A tyrosine lies exposed on a strand of the phage gp6-like head-tail connector protein, near a phenylalanine and several acidic side chains. This surface is the target site for a 76-residue minibinder. The complexes described here are computer models, and every binding outcome is a prediction drawn from them rather than a measurement.

Target sequence: MGNYVSVEEVKSHSKITYEDLGYATEAEYDSFLNGLTVQVEAIVDDYCGVPSGFFKAGGLTFTELCDYDEEFIALSHYPILEVLSVAVNTASYGEAEVWVTLDSTDYILYPDEGLIKLVGGEKPTIKEKSVKATYKAGYVAVPEAIKFACIQLCSNYLHAVLQRKVSPLVRIDEFAVKLVIPEVFTPELKEMLLPYTRQGVSVG

Starting binder: NPFIERIIRFFNKHLDRKSVEDLVYIVRVMMRRYRKQNGIDSPEEEYRLYADIIEALREQGLDDFADIVILAYDRQ

The binder's first helix reaches target Tyr78, Tyr110, Asp112, Glu113 and the region around Leu194, while its second lies across target Phe72. Each trial mutates the baseline, the best design so far.

## Trial 1: Y25F

Following Y25F, the complex shows essentially unchanged predicted binding. On the second helix, binder Tyr25 hydrogen-bonds to target Glu70 and the Glu71 backbone. Phenylalanine keeps only the packing against target Phe72, so those bonds seem dispensable in this background.

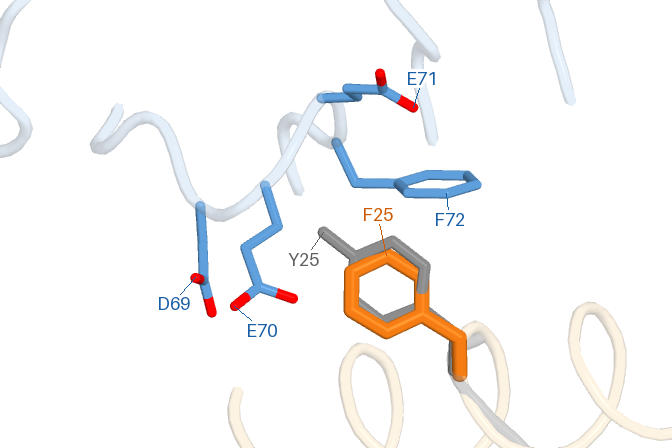
Y25F beside target Glu70, Glu71 and Phe72, with the old side chain gray, the new one orange and target residues blue. These views use one predicted model apiece and draw its polar contacts as dashes; the text counts only contacts that most of the models share.

## Trial 2: R33Y

Predicted affinity following R33Y turns out far lower. Binder Arg33, on the second helix, rests against target Ala74 and Tyr78 and hydrogen-bonds to the backbones of Leu75, Glu113 and Gly114. The mutant cannot be placed reliably, probably because tyrosine lacks arginine's fan of hydrogen-bond donors.

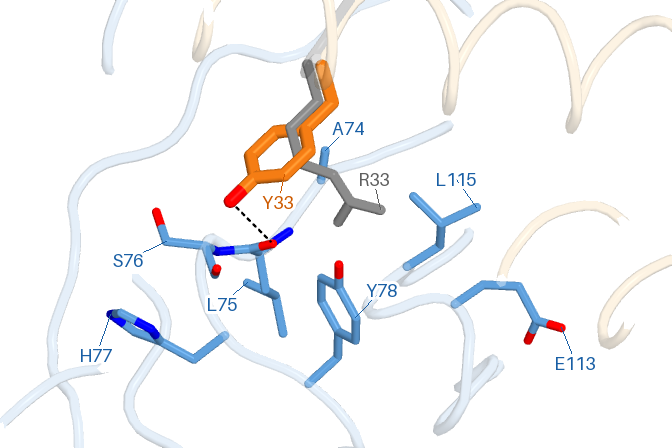
R33Y among target Ala74, Leu75, Tyr78 and Glu113.

## Trial 3: N38S

Given N38S, modelled binding stays about level. Binder Asn38, on the second helix, only grazes target Gln199, and serine makes no lasting contact, so little appears to be at stake.

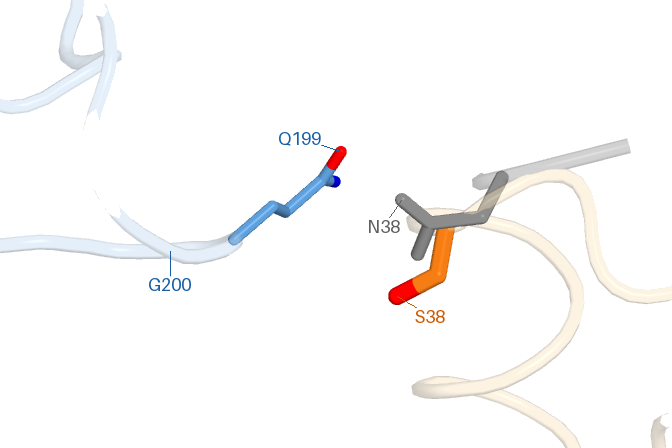
N38S near target Gln199 and Gly200.

## Trial 4: F10N

F10N yields a binder predicted to grip about as firmly as the baseline. This first-helix position trades packing against target Glu113 for a hydrogen bond to it. The binder shifts, its Asp22 pairing with target Lys117 while its Arg6 leaves target Tyr78 and Asp112, so gains and losses may cancel.

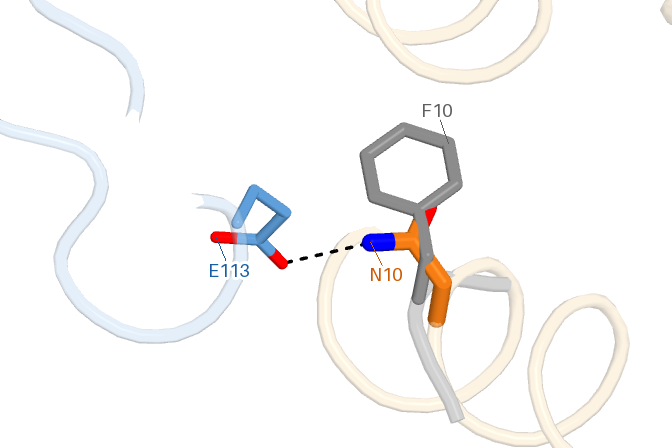
F10N beside target Glu113.

## Trial 5: R9W

Following R9W, the complex shows impaired predicted binding. Binder Arg9, on the first helix, has no stable target partner, yet tryptophan leaves the binding mode uncertain. The contacts do not explain this loss.

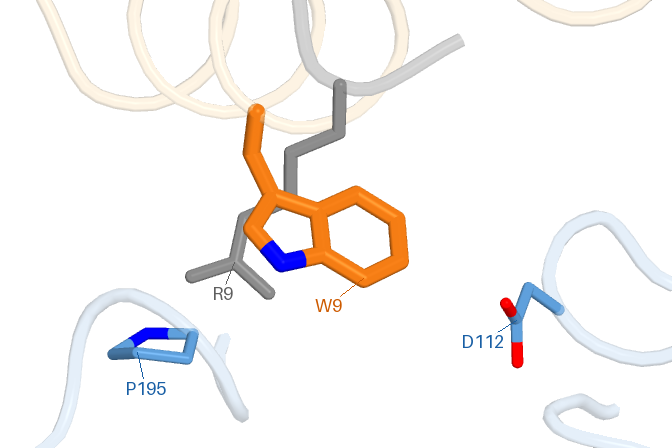
R9W near target Asp112 and Pro195.

## Trial 6: P2V and R33N

Computed affinity following P2V and R33N turns out far lower. In the baseline, binder Pro2 lies against target Leu194 and Thr197, but the mutant finds no dependable position. Asparagine is probably too short to replace binder Arg33's bonds to the target backbone, although this trial cannot separate the mutations.

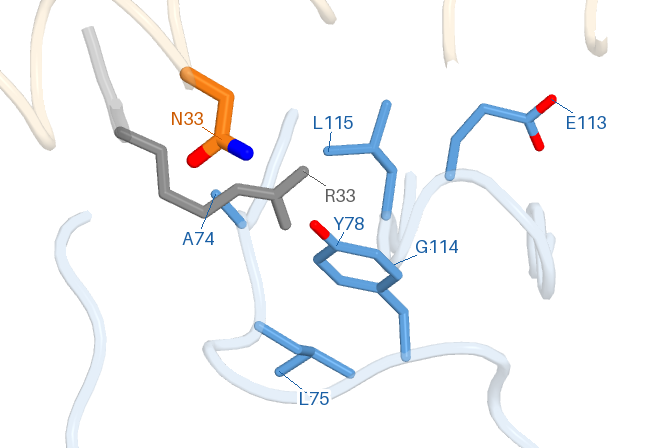
R33N among target Leu75, Tyr78, Glu113 and Gly114.

## Trial 7: R6M

Given R6M, predicted binding rises, and the mutant becomes the baseline. On the first helix, methionine preserves the packing against target Tyr78 but gives up a hydrogen bond to the Asp112 backbone. It also removes a positive charge near target Arg198, which plausibly relieves repulsion. Binder Lys13 gains a salt bridge to target Glu113.

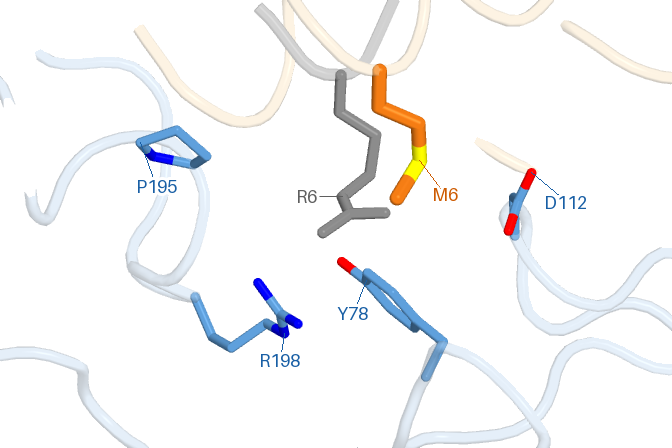
R6M near target Tyr78, Asp112 and Arg198.

## Trial 8: Y25W

Y25W yields a binder expected to hold about as firmly as the baseline. Binder Tyr25 now hydrogen-bonds to the target Asp69 backbone and lies against Glu70 and Phe72. Tryptophan retains that packing, adds target Glu71 and bonds to Glu70 instead, apparently an even exchange that is not carried forward.

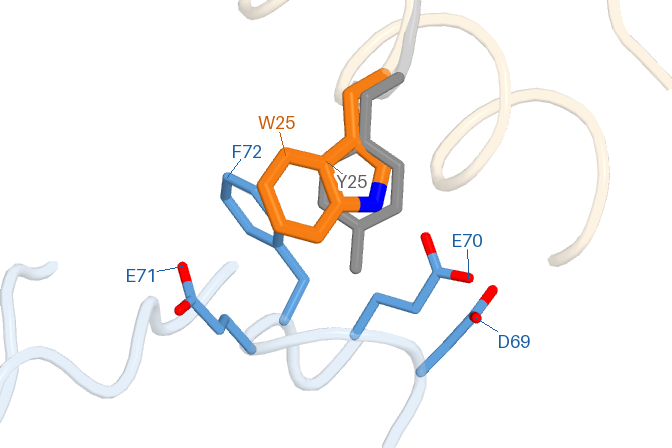
Y25W beside target Asp69, Glu70, Glu71 and Phe72.

## Trial 9: M6K and R33S

Following M6K and R33S, the complex shows severely impaired predicted binding, and no trustworthy arrangement emerges. Lysine restores a positive charge near target Arg198, while serine is unlikely to span the backbone groups held by binder Arg33. Either could contribute, though the result echoes the earlier Arg33 replacements.

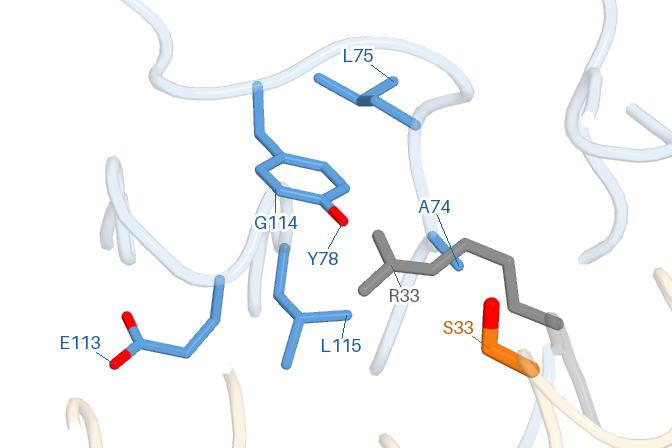
R33S among target Leu75, Tyr78, Glu113 and Gly114.

## Trial 10: Y25F with Met6 present

Predicted affinity following Y25F turns out lower this time. The ring still meets target Glu70 and Phe72, but the hydrogen bond to the Asp69 backbone disappears. Since the same mutation is neutral in the starting binder, the hydroxyl's value seems to depend on the background.

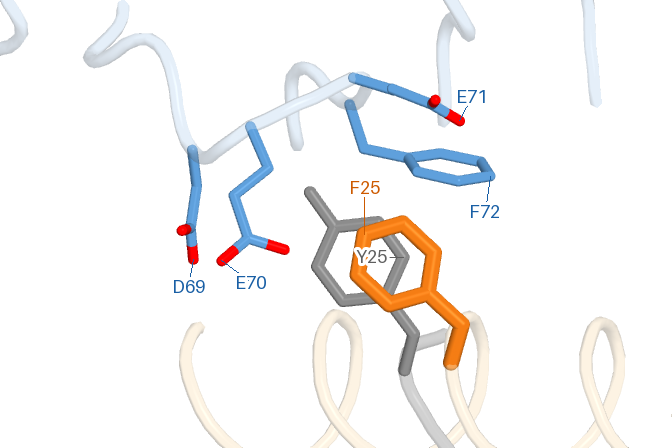
Y25F beside target Asp69, Glu70 and Phe72.

## Trial 11: F10H and K36Y

Given F10H and K36Y, modelled binding drops. Histidine stays against target Glu113 and adds a hydrogen bond, but tyrosine on the second helix forfeits binder Lys36's salt bridge to target Asp67. The binder also moves, taking its Met6 off target Tyr78. These losses may outweigh the new contacts, with neither mutation isolated as the cause.

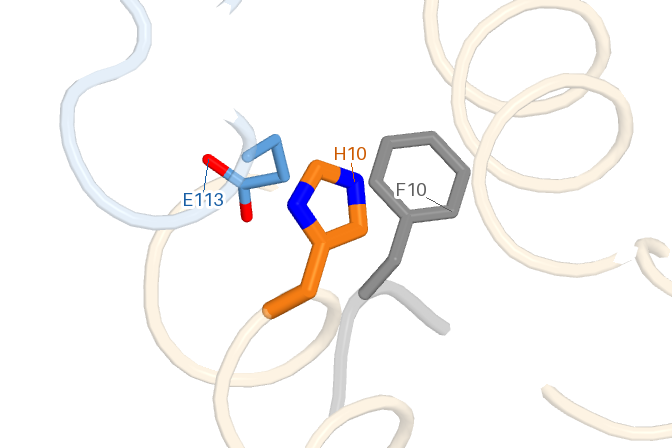
F10H beside target Glu113.

## Trial 12: P2V

P2V yields a binder predicted to grip far more firmly, and it becomes the baseline. At the start of the first helix, valine nestles against target Tyr78, Tyr196, Thr197 and Arg198 and forms a backbone-to-backbone hydrogen bond with Thr197. Proline has no amide hydrogen and restricts the chain, so removing it may let the terminus settle onto the target. Binder Asn1 also gains bonds to the backbones of target Leu194 and Gln199. The loss in trial 6 therefore points to R33N.

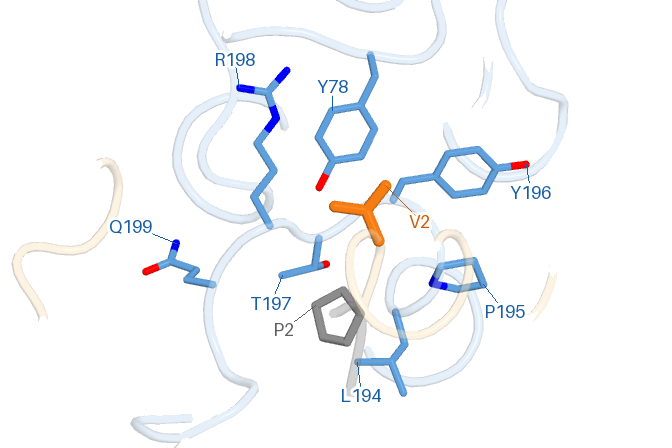
P2V among target Tyr78, Tyr196, Thr197 and Arg198.

## Trial 13: F3S and R32Y

Following F3S and R32Y, the complex shows greatly impaired predicted binding, with no reliable geometry. Binder Arg32 normally forms a salt bridge with target Asp69, which tyrosine cannot supply. Binder Phe3 only brushes target Tyr78 and Val201 but might support the binder's own fold. Their separate effects are unknown.

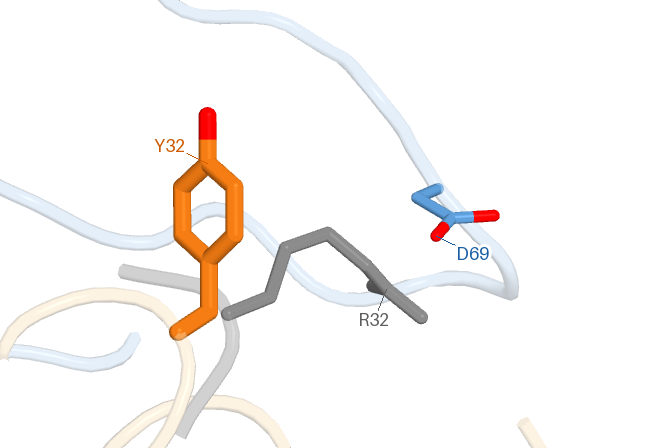
R32Y beside target Asp69.

## Trial 14: H14Y and Q37A

Computed affinity following H14Y and Q37A turns out higher, and both join the baseline. On the first helix, binder His14 by now only skims target Tyr110, whereas tyrosine packs against it. Alanine on the second helix gives up a hydrogen bond to the target Ser76 backbone. The binder resettles, bringing its Val2 onto target Leu194 and Pro195 while its Asn1 loses its backbone bonds. Aromatic packing is a plausible source of the gain, but neither mutation is tested alone.

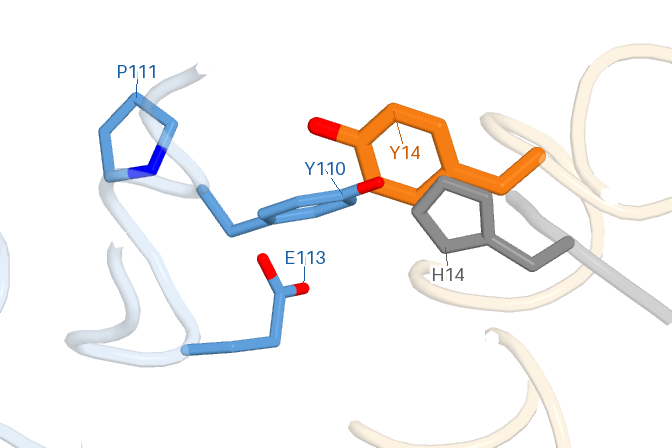
H14Y near target Tyr110, Pro111 and Glu113.

## Trial 15: Y14S

Given Y14S, predicted binding drops sharply. Serine loses target Tyr110 and scarcely reaches Glu113, while binder Asp22 and Ile26 come away from target Phe72. This single mutation suggests that the large ring at binder position 14 helps seat the wider interface.

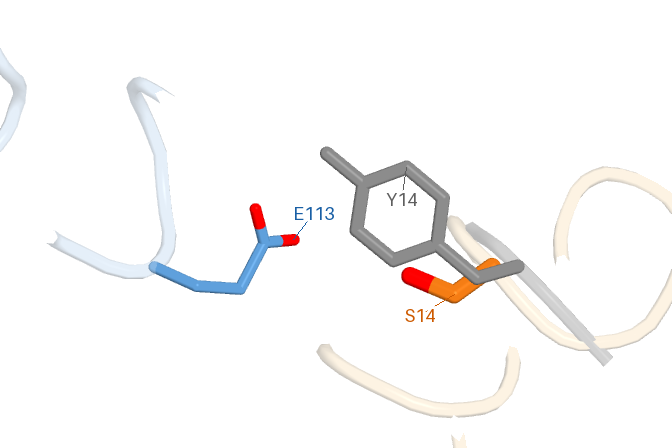
Y14S near target Glu113, with the old binder superimposed on the new pose.

## Trial 16: K18Q and D22Y

K18Q with D22Y yields a binder expected to grip far less firmly. Binder Lys18, in the connecting loop, lies against target Tyr110, whereas glutamine makes no lasting contact. Binder Tyr22 reaches target Tyr110 and Glu113 but sacrifices aspartate's salt bridge to target Lys117. In the shifted complex, binder Tyr14 also loses Tyr110, perhaps displaced by the new ring, though either mutation could be responsible.

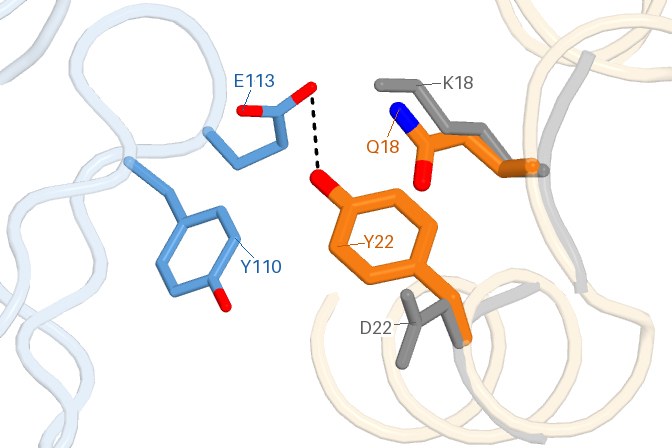
D22Y and K18Q near target Tyr110 and Glu113, with the old binder superimposed on the new pose.

## Trial 17: R9D

Following R9D, the complex shows roughly unchanged predicted binding, and the baseline stands. Neither side chain engages the target steadily, which may explain why charge reversal is tolerated. Binder Tyr34 loses its contact with target Gln199 at no evident cost.

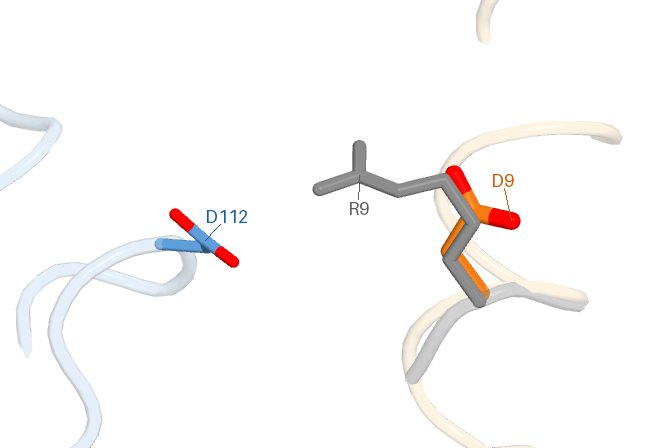
R9D near target Asp112.

## Trial 18: F10Y and V29I

Predicted affinity following F10Y and V29I turns out far lower. Binder Tyr10 adds a hydrogen bond to target Glu113, and binder Ile29, on the second helix, reaches target Ala74 as well as Leu115. However, the binder shifts, parting its Val2, Lys13 and Tyr14 from target Pro195, Glu113 and Tyr110, respectively. Extra bulk at either position may disturb the overall fit.

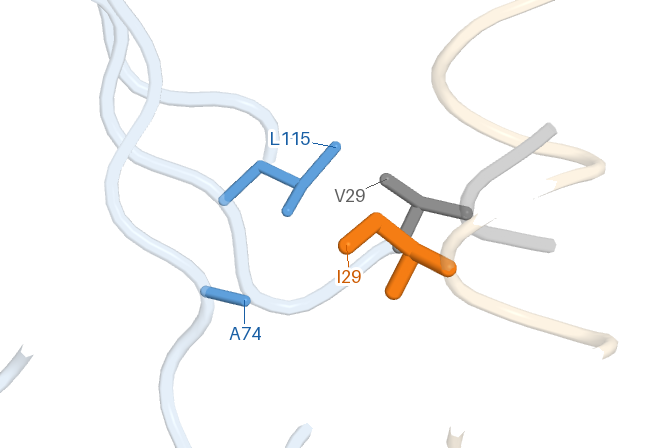
V29I beside target Ala74 and Leu115.

## The resulting design

The best design carries P2V, R6M, H14Y and Q37A. Its interface is confidently modelled, and it is predicted to bind far better than the starting binder.

Final binder: NVFIEMIIRFFNKYLDRKSVEDLVYIVRVMMRRYRKANGIDSPEEEYRLYADIIEALREQGLDDFADIVILAYDRQ

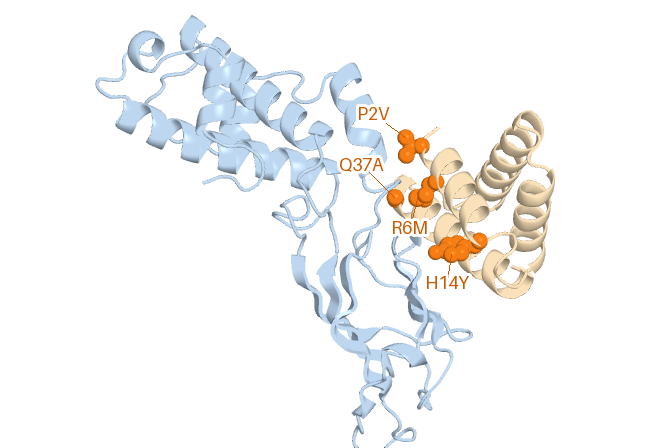
The final complex, with the target pale blue, the binder pale orange and the side chains changed by P2V, R6M, H14Y and Q37A as orange spheres.

The predictions favor a binder anchored by Arg33, which bonds to the target backbone at Leu75, Glu113 and Gly114; every variant lacking it fares far worse. On the binder's first helix, they favor valine over proline at position 2, uncharged methionine over arginine at 6, and tyrosine at 14 against target Tyr110, with Lys13 pairing with target Asp112 and Glu113. On the second helix, the favored design pairs Asp22 with target Lys117, places an aromatic residue capable of hydrogen bonding at position 25, and covers target Phe72 and Leu115 with its nonpolar Ile26 and Val29.

The models argue against serine at binder position 14 and tryptophan at 9. Less certainly, because the evidence comes from paired mutations, they discourage enlarging positions 10 and 29 together or replacing the salt-bridging residues at 22, 32 and 36 with tyrosine.